Mutations in a minibinder against an Aquificota TRX domain protein

The target was a spermatogenesis-associated protein 20-like TRX domain-containing protein from Aquificota, or possibly one domain of it: MRSVVVFLLLVFSISYGDVKWYGLNDGFKKAQKEKKLVMIYIYSPKCHYCKEMDATTFKDKKVQDTINRYFVPIKVRKCSEDGMFVRAEYGYLGTPTFHFITPTGEKIKSIFGAWPKEDFLKILKYFYSGAYKTKPMTEYFMEEQ

The starting design was a helical minibinder of 63 residues: SALDKYKGNRKELRVMLTVLNALAEVSVDDVEEYQKMLSKGSGVSLKTVRKIYSDVKKELAEQ

Modelled complex:
Amino acid sequence: MRSVVVFLLLVFSISYGDVKWYGLNDGFKKAQKEKKLVMIYIYSPKCHYCKEMDATTFKDKKVQDTINRYFVPIKVRKCSEDGMFVRAEYGYLGTPTFHFITPTGEKIKSIFGAWPKEDFLKILKYFYSGAYKTKPMTEYFMEEQ
Amino acid sequence: SALDKYKGNRKELRVMLTVLNALAEVSVDDVEEYQKMLSKGSGVSLKTVRKIYSDVKKELAEQ
Repeated sequence: MRSVVVFLLLVFSISYGDVKWYGLNDGFKKAQKEKKLVMIYIYSPKCHYCKEMDATTFKDKKVQDTINRYFVPIKVRKCSEDGMFVRAEYGYLGTPTFHFITPTGEKIKSIFGAWPKEDFLKILKYFYSGAYKTKPMTEYFMEEQ
Repeated sequence: SALDKYKGNRKELRVMLTVLNALAEVSVDDVEEYQKMLSKGSGVSLKTVRKIYSDVKKELAEQ
């Protein structure tokens, strides 16, 4: 009578993984359908600050979970066709640039620079909590936690 | 660069990046009040905040 109980823990094998980067067109389609904010990450292979952020902040499990849960993340290379389109449509502040965009394609705000994980988590919360609708980012970011 | 100058101190880096992002998009109407707010919110001295602000403004002007 030992072969009856099958281990059904496969349902609980959900693990955090890397940021689930989408392509530009598929990402916007997903964001519109799911009514999620878009985060566009403009990078370059030679960008020192991009490499630092990729190796630190984007490897943090809480950052990965937060991005994947609350946003549709899109990664574009600066000099690609998609990168040039995004720079023309939403602007460009250097690499890395992050554009936070509504599900309907309207830019909320651009963020420039390589951010440590704790600060980037606060930036993400500024957008996914809706605080951006009522409060400037500088005021929100400088509030004591 | 300003990033290289301030990346060794986490609070100063936070202020530098905040100023950089503010000045890249809009002008600041009341510079002194803005700098006082940053100093209070970050725990970085007002003297250092003013220095960071000046460094970032200079760097943006050189583009």

The site centred on a target strand, K109 to F112, and the following loop, which carried A114, W115 and P116. Around these, target helices supplied Y49 and E52, the acidic pair E118 and D119, and a largely hydrophobic patch of M137, T138, F141 and M142. All structures and all gains or losses in binding were computed predictions, and none was checked by experiment.

Each variant was made from the best design so far, the incumbent, and compared with it. The starting design, our first incumbent, could not be placed reliably on the target.

1. L17E+N21V, both in the binder's second helix, was predicted to be harmful. One mutation put a charge in place of a hydrophobic side chain, and the other removed an amide capable of hydrogen bonding. Neither design had a trustworthy pose, so the loss could not be traced to a contact.

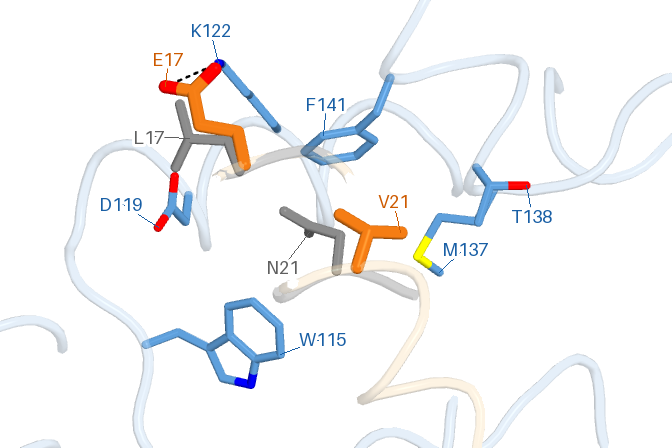
L17E+N21V near target W115, D119 and F141, with the old binder laid onto the new pose, old side chains in gray, new ones in orange and target residues in blue. Throughout, dashed lines are the polar contacts of just the one model drawn; the discussion ignores those that don't recur across predictions.

2. R10N+Y34N was predicted to be deleterious. Short asparagines replaced a long cation in helix 2 and an aromatic ring in helix 3. Lost reach at either position may have mattered, but the binder's placement remained uncertain.

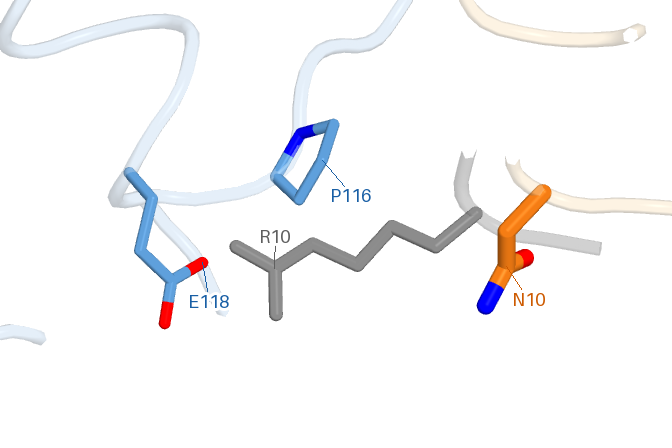
R10N beside target P116 and E118.

3. For L17P, the prediction was a harmful effect. There were no dependable contacts to inspect, but proline lacks the backbone NH that a helix needs, so it may have distorted helix 2 as well as removing leucine's bulk.

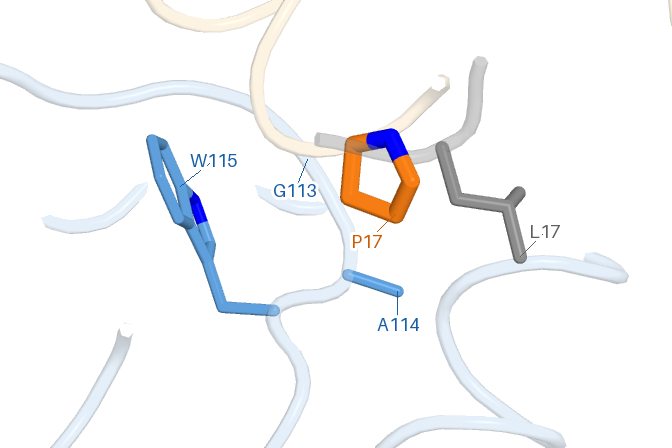
L17P near target G113, A114 and W115, with the old binder superimposed on the new pose.

4. S1Q+L17V came out as deleterious in the prediction. It lengthened the binder's N-terminal side chain and put a smaller, beta-branched one into helix 2. Valine kept position 17 hydrophobic, but its effect could not be separated from the glutamine's, and the pose stayed unresolved.

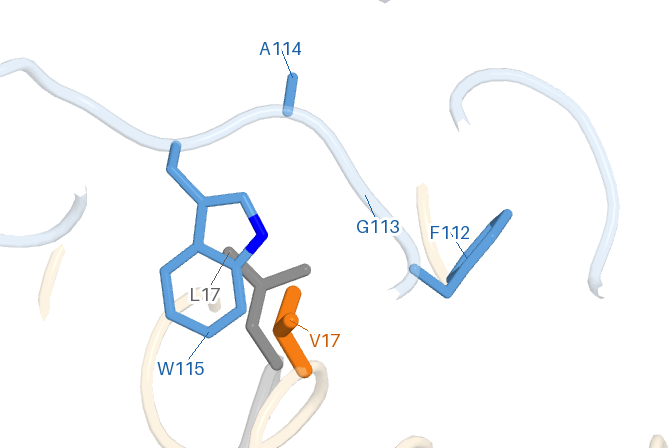
L17V beside target F112, G113, A114 and W115.

5. N21R was predicted to be harmful. A compact, neutral amide in helix 2 became long and positively charged. Size or charge could have been responsible, and there was no reliable geometry to distinguish them.

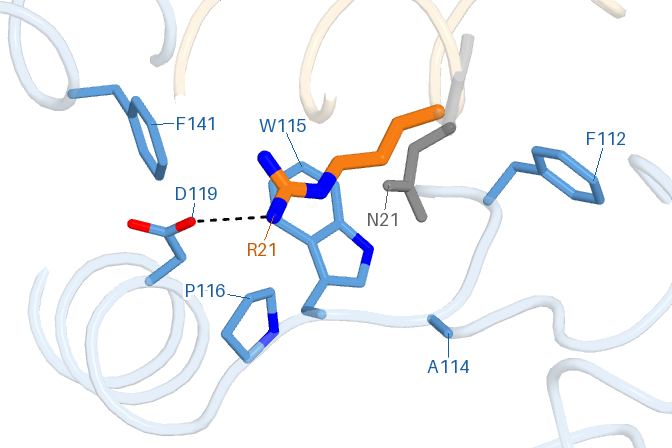
N21R near target F112, W115 and D119, with the old binder laid onto the new pose.

6. With L17S, the computed effect was deleterious, again without a settled pose. Every variant so far that replaced this helix 2 leucine had lost ground, suggesting that the position needed a sizeable hydrophobic side chain.

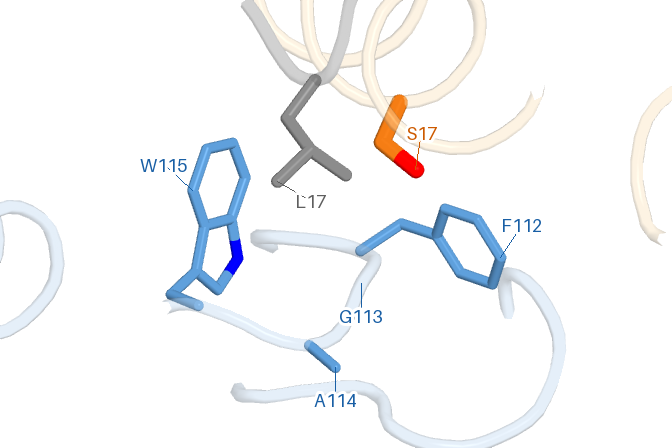
L17S alongside target residues F112 to W115.

7. R10E+E25Y was predicted to be harmful. It reversed a charge early in helix 2 and exchanged an acid for an aromatic ring further along. A poorer electrostatic match was one possible reason, though no trustworthy contacts supported it.

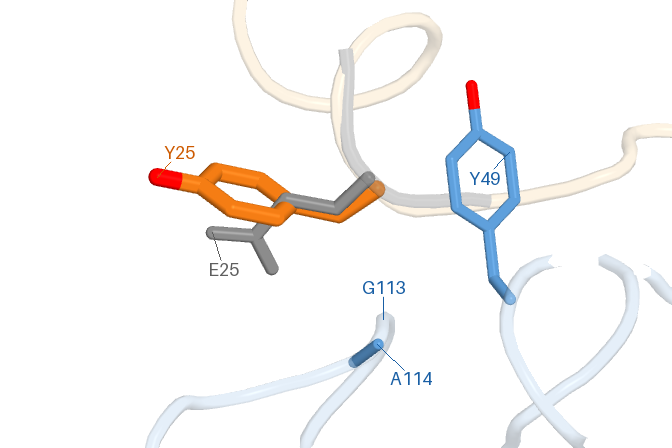
E25Y near target Y49, G113 and A114, with the old binder overlaid on the new pose.

8. The prediction for N21Y+Y34S was deleterious. Helix 2 gained an aromatic ring while helix 3 lost one. Both positions had already figured in unfavorable variants, and the uncertain placement left either mutation a possible cause.

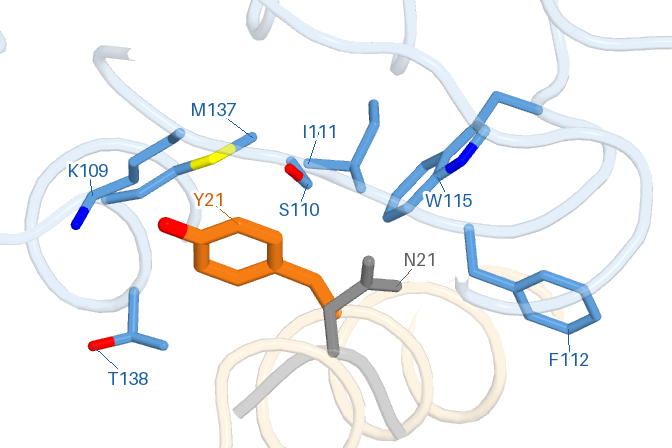
N21Y among target I111, F112, W115 and M137.

9. L38F, in helix 3, was predicted to be harmful. Phenylalanine preserved hydrophobicity but was larger and flatter, and no dependable pose showed how it was accommodated. The starting design was therefore still the incumbent.

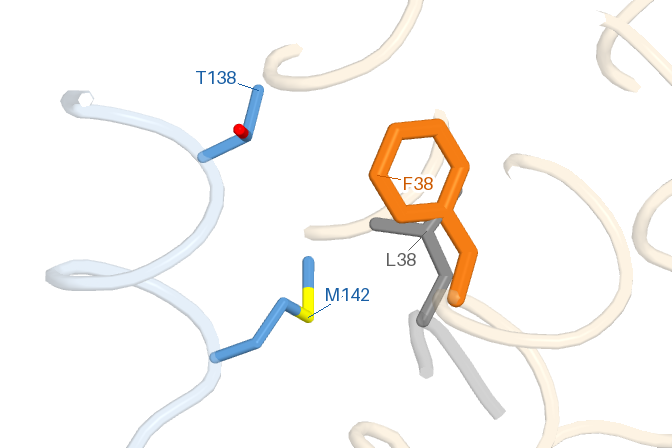
L38F next to target T138 and M142.

10. L3Y+M16A was predicted to be strongly beneficial. The binder now took up a well-defined position. Its Y3, in helix 1, lay against target Y49 and A114 and hydrogen-bonded to target E52. Tyrosine suited that mixed surface, offering a ring for packing and a hydroxyl that leucine lacked. Binder A16, in helix 2, made no persistent target contact, although the smaller side chain might have helped the binder's helices settle together. Neither mutation was tested alone, so the credit belonged to the pair, and both were carried forward in the new incumbent.

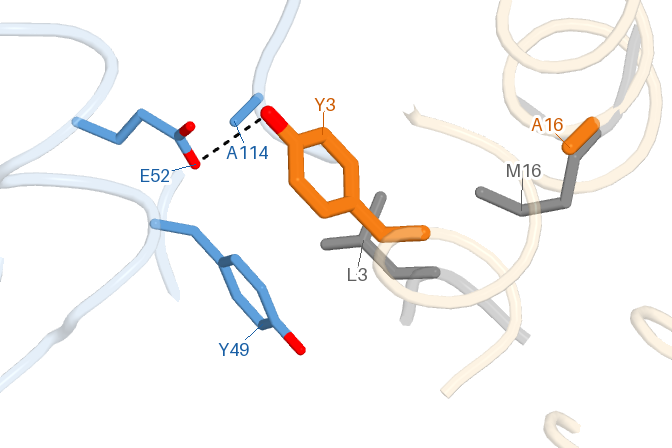
L3Y+M16A with target Y49, E52 and A114.

11. L17A+E25S was predicted to be severely deleterious. In the incumbent's second helix, L17 rested against target W115, while E25 formed a salt bridge with target K109 and touched target F112. With both side chains shortened, the binder could no longer be placed reliably. Losing the hydrophobic contact, the charge pair or both probably explained this, in keeping with the earlier replacements of L17.

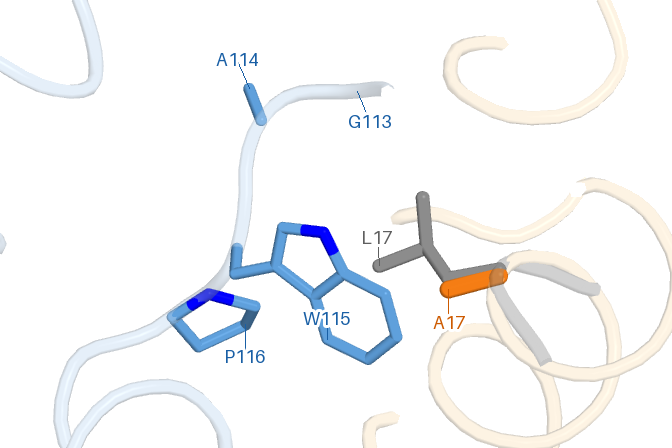
L17A near target A114, W115 and P116, with the variant laid onto the earlier design's pose.

12. For A24M+G41T, the predicted effect was very harmful. In helix 2, A24 had touched target F112, and methionine kept that contact while reaching target L93. In helix 3, G41 had only grazed target M142, whereas threonine packed against it. Elsewhere, however, binder Y3 lost its hydrogen bond to target E52, and binder D4 lost both its hydrogen bond and its packing with target Y49. The added bulk may have shifted the binder at the expense of helix 1.

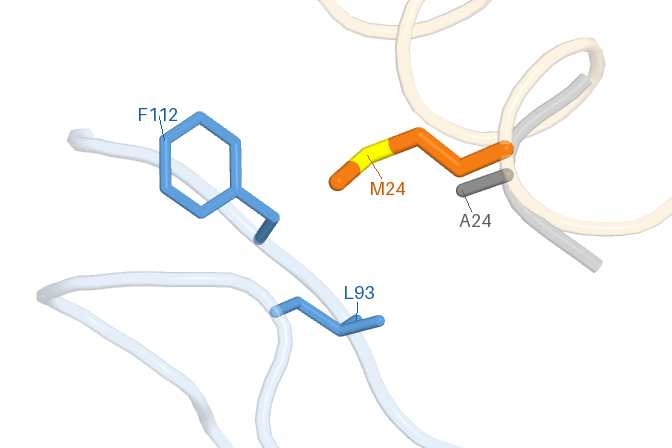
A24M beside target L93 and F112.

13. L38F, now on the L3Y+M16A background, was predicted to be strongly deleterious. The helix 3 leucine had lain against target M142, and with phenylalanine the well-defined pose disappeared. Losses on both backgrounds suggested that the rigid ring fitted this position poorly.

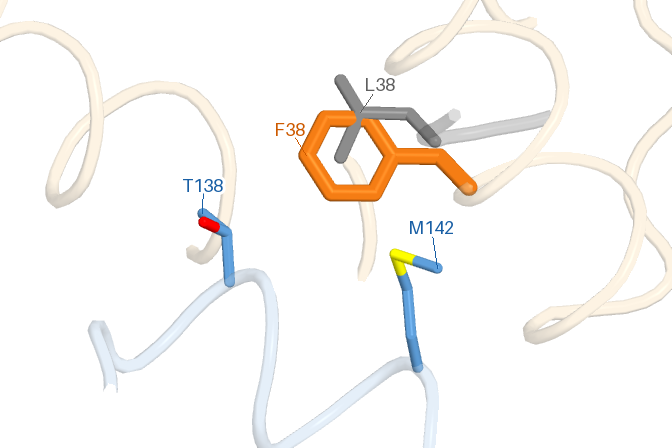
L38F with target T138 and M142.

14. L13I was computed to be very harmful. L13, in helix 2, had contacted target P116, while the variant had no reliable placement. Isoleucine is the same size as leucine but branches closer to the backbone, which may have spoiled the fit against the proline ring or strained the helix.

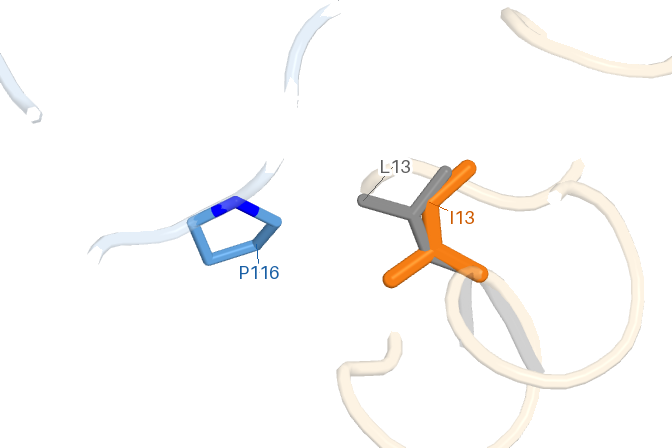
L13I beside target P116.

15. L20R, in helix 2, was predicted to be highly deleterious. Arginine retained leucine's contact with target F112, reached target G113 and hydrogen-bonded to the backbone of target A114. But packing was lost between binder D4 and target Y49, and between binder E25 and target F112. Binder R14 gained contact with target M142 while also approaching the like charge of target K122. That repulsion and the lost packing plausibly outweighed the gains.

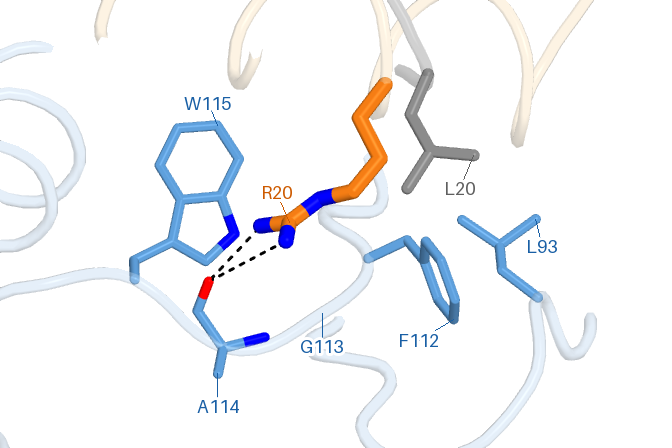
L20R among target L93, F112, G113 and A114.

16. For T18L, the prediction was strongly beneficial. The helix 2 threonine had touched target T138 and M142, and leucine instead nestled against target W115 and F141. A larger, nonpolar side chain probably suited those aromatic rings better, and leucine also favors a helix more than threonine does. Nearby, binder N21 exchanged contact with target I111 for M137, while target T138 gained a hydrogen bond with binder Y34 and packing with binder L38. T18L joined L3Y+M16A in the incumbent.

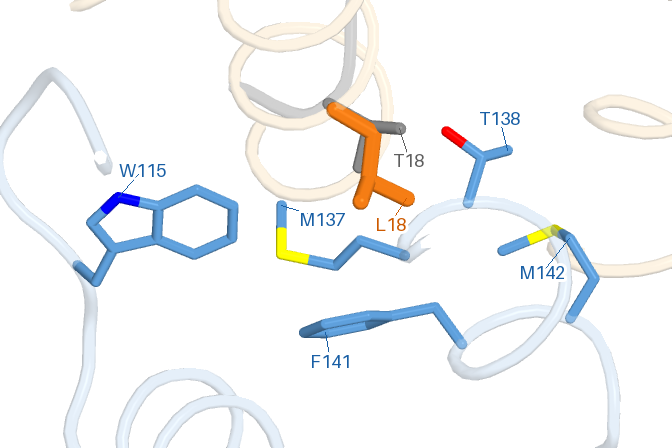
T18L among target W115, T138, F141 and M142.

17. L60S was predicted to be severely harmful. The leucine, in helix 4, had rested on target L93, whereas serine made no lasting target contact. Binder L18, N21 and A24 also lost their packing with target W115, M137 and F112, respectively. In return, N21 touched target I111 and binder E25 hydrogen-bonded to the backbone of target S110. Such scattered changes suggested that L60 helped hold helix 2 in position, besides covering a hydrophobic spot.

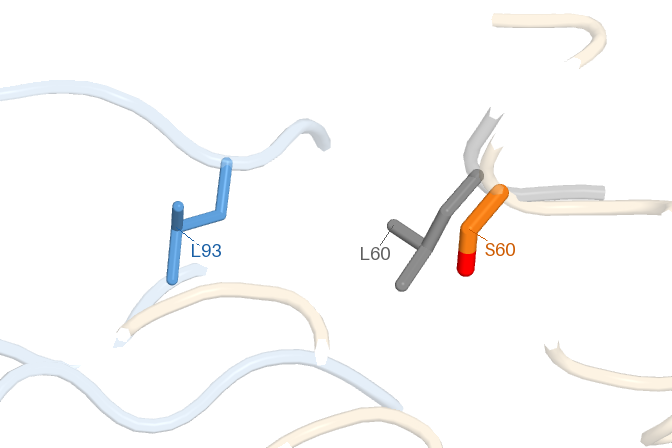
L60S near target L93.

18. A22D was predicted to be beneficial. The helix 2 alanine had made no consistent target contact, while aspartate hydrogen-bonded to target T138, a suitable partner for a short carboxylate. Binder L18, N21 and M37 gained packing with target T138, I111 and M142, respectively. Meanwhile, binder D4, N21 and A24 lost packing with target Y49, M137 and F112. The new hydrogen bond may have tipped this balance, and the mutation was kept.

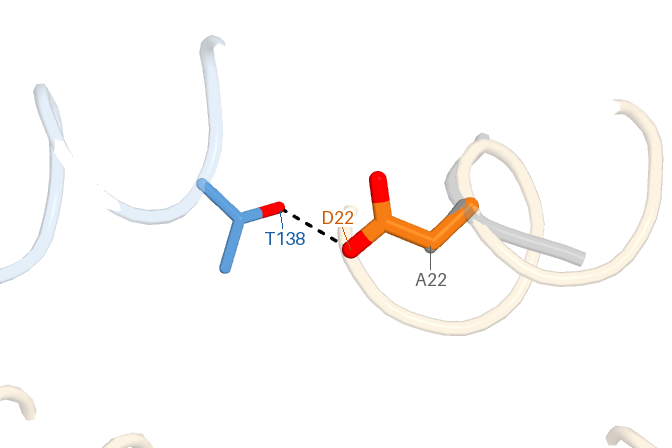
A22D beside target T138.

The best design overall carried L3Y+M16A+T18L+A22D, had a confidently modelled interface and was predicted to bind far better than the start: SAYDKYKGNRKELRVALLVLNDLAEVSVDDVEEYQKMLSKGSGVSLKTVRKIYSDVKKELAEQ

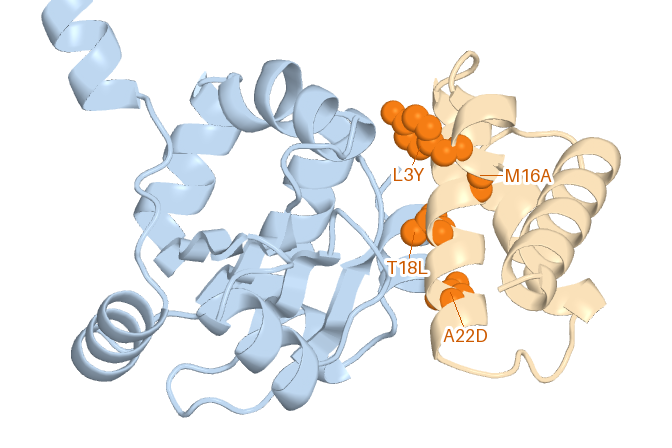
The whole final complex, with the target in pale blue, the binder in pale orange and the side chains that differ from the start as orange spheres.

So what did this target want from a binder? The predictions favored a hydrophobic face on helix 2, with leucines at 13, 17, 18 and 20 meeting target P116, W115, F141 and F112. Polar partners bordered that face. Binder R10 and R14 paired with target E118 and D119, and binder E25 with target K109, while binder N21 hydrogen-bonded to the target's F112 backbone and binder D22 to target T138.

Beyond that helix, the favored design had tyrosine at 3, tested only together with alanine at 16, reaching target Y49, E52 and A114. Binder S1 and D4 added hydrogen bonds to target Y49, and binder M37, L38 and S42 gathered around target M142. Leucine was also preferred to serine at 60, although it made no steady contact in the final complex.

The predictions argued against shrinking binder L17, moving the branch of L13, placing phenylalanine at 38, introducing arginine at 20 or 21, or enlarging 24 and 41 together. They favored side chains that matched the local surface in shape and chemistry, with each new contact weighed against what it cost elsewhere.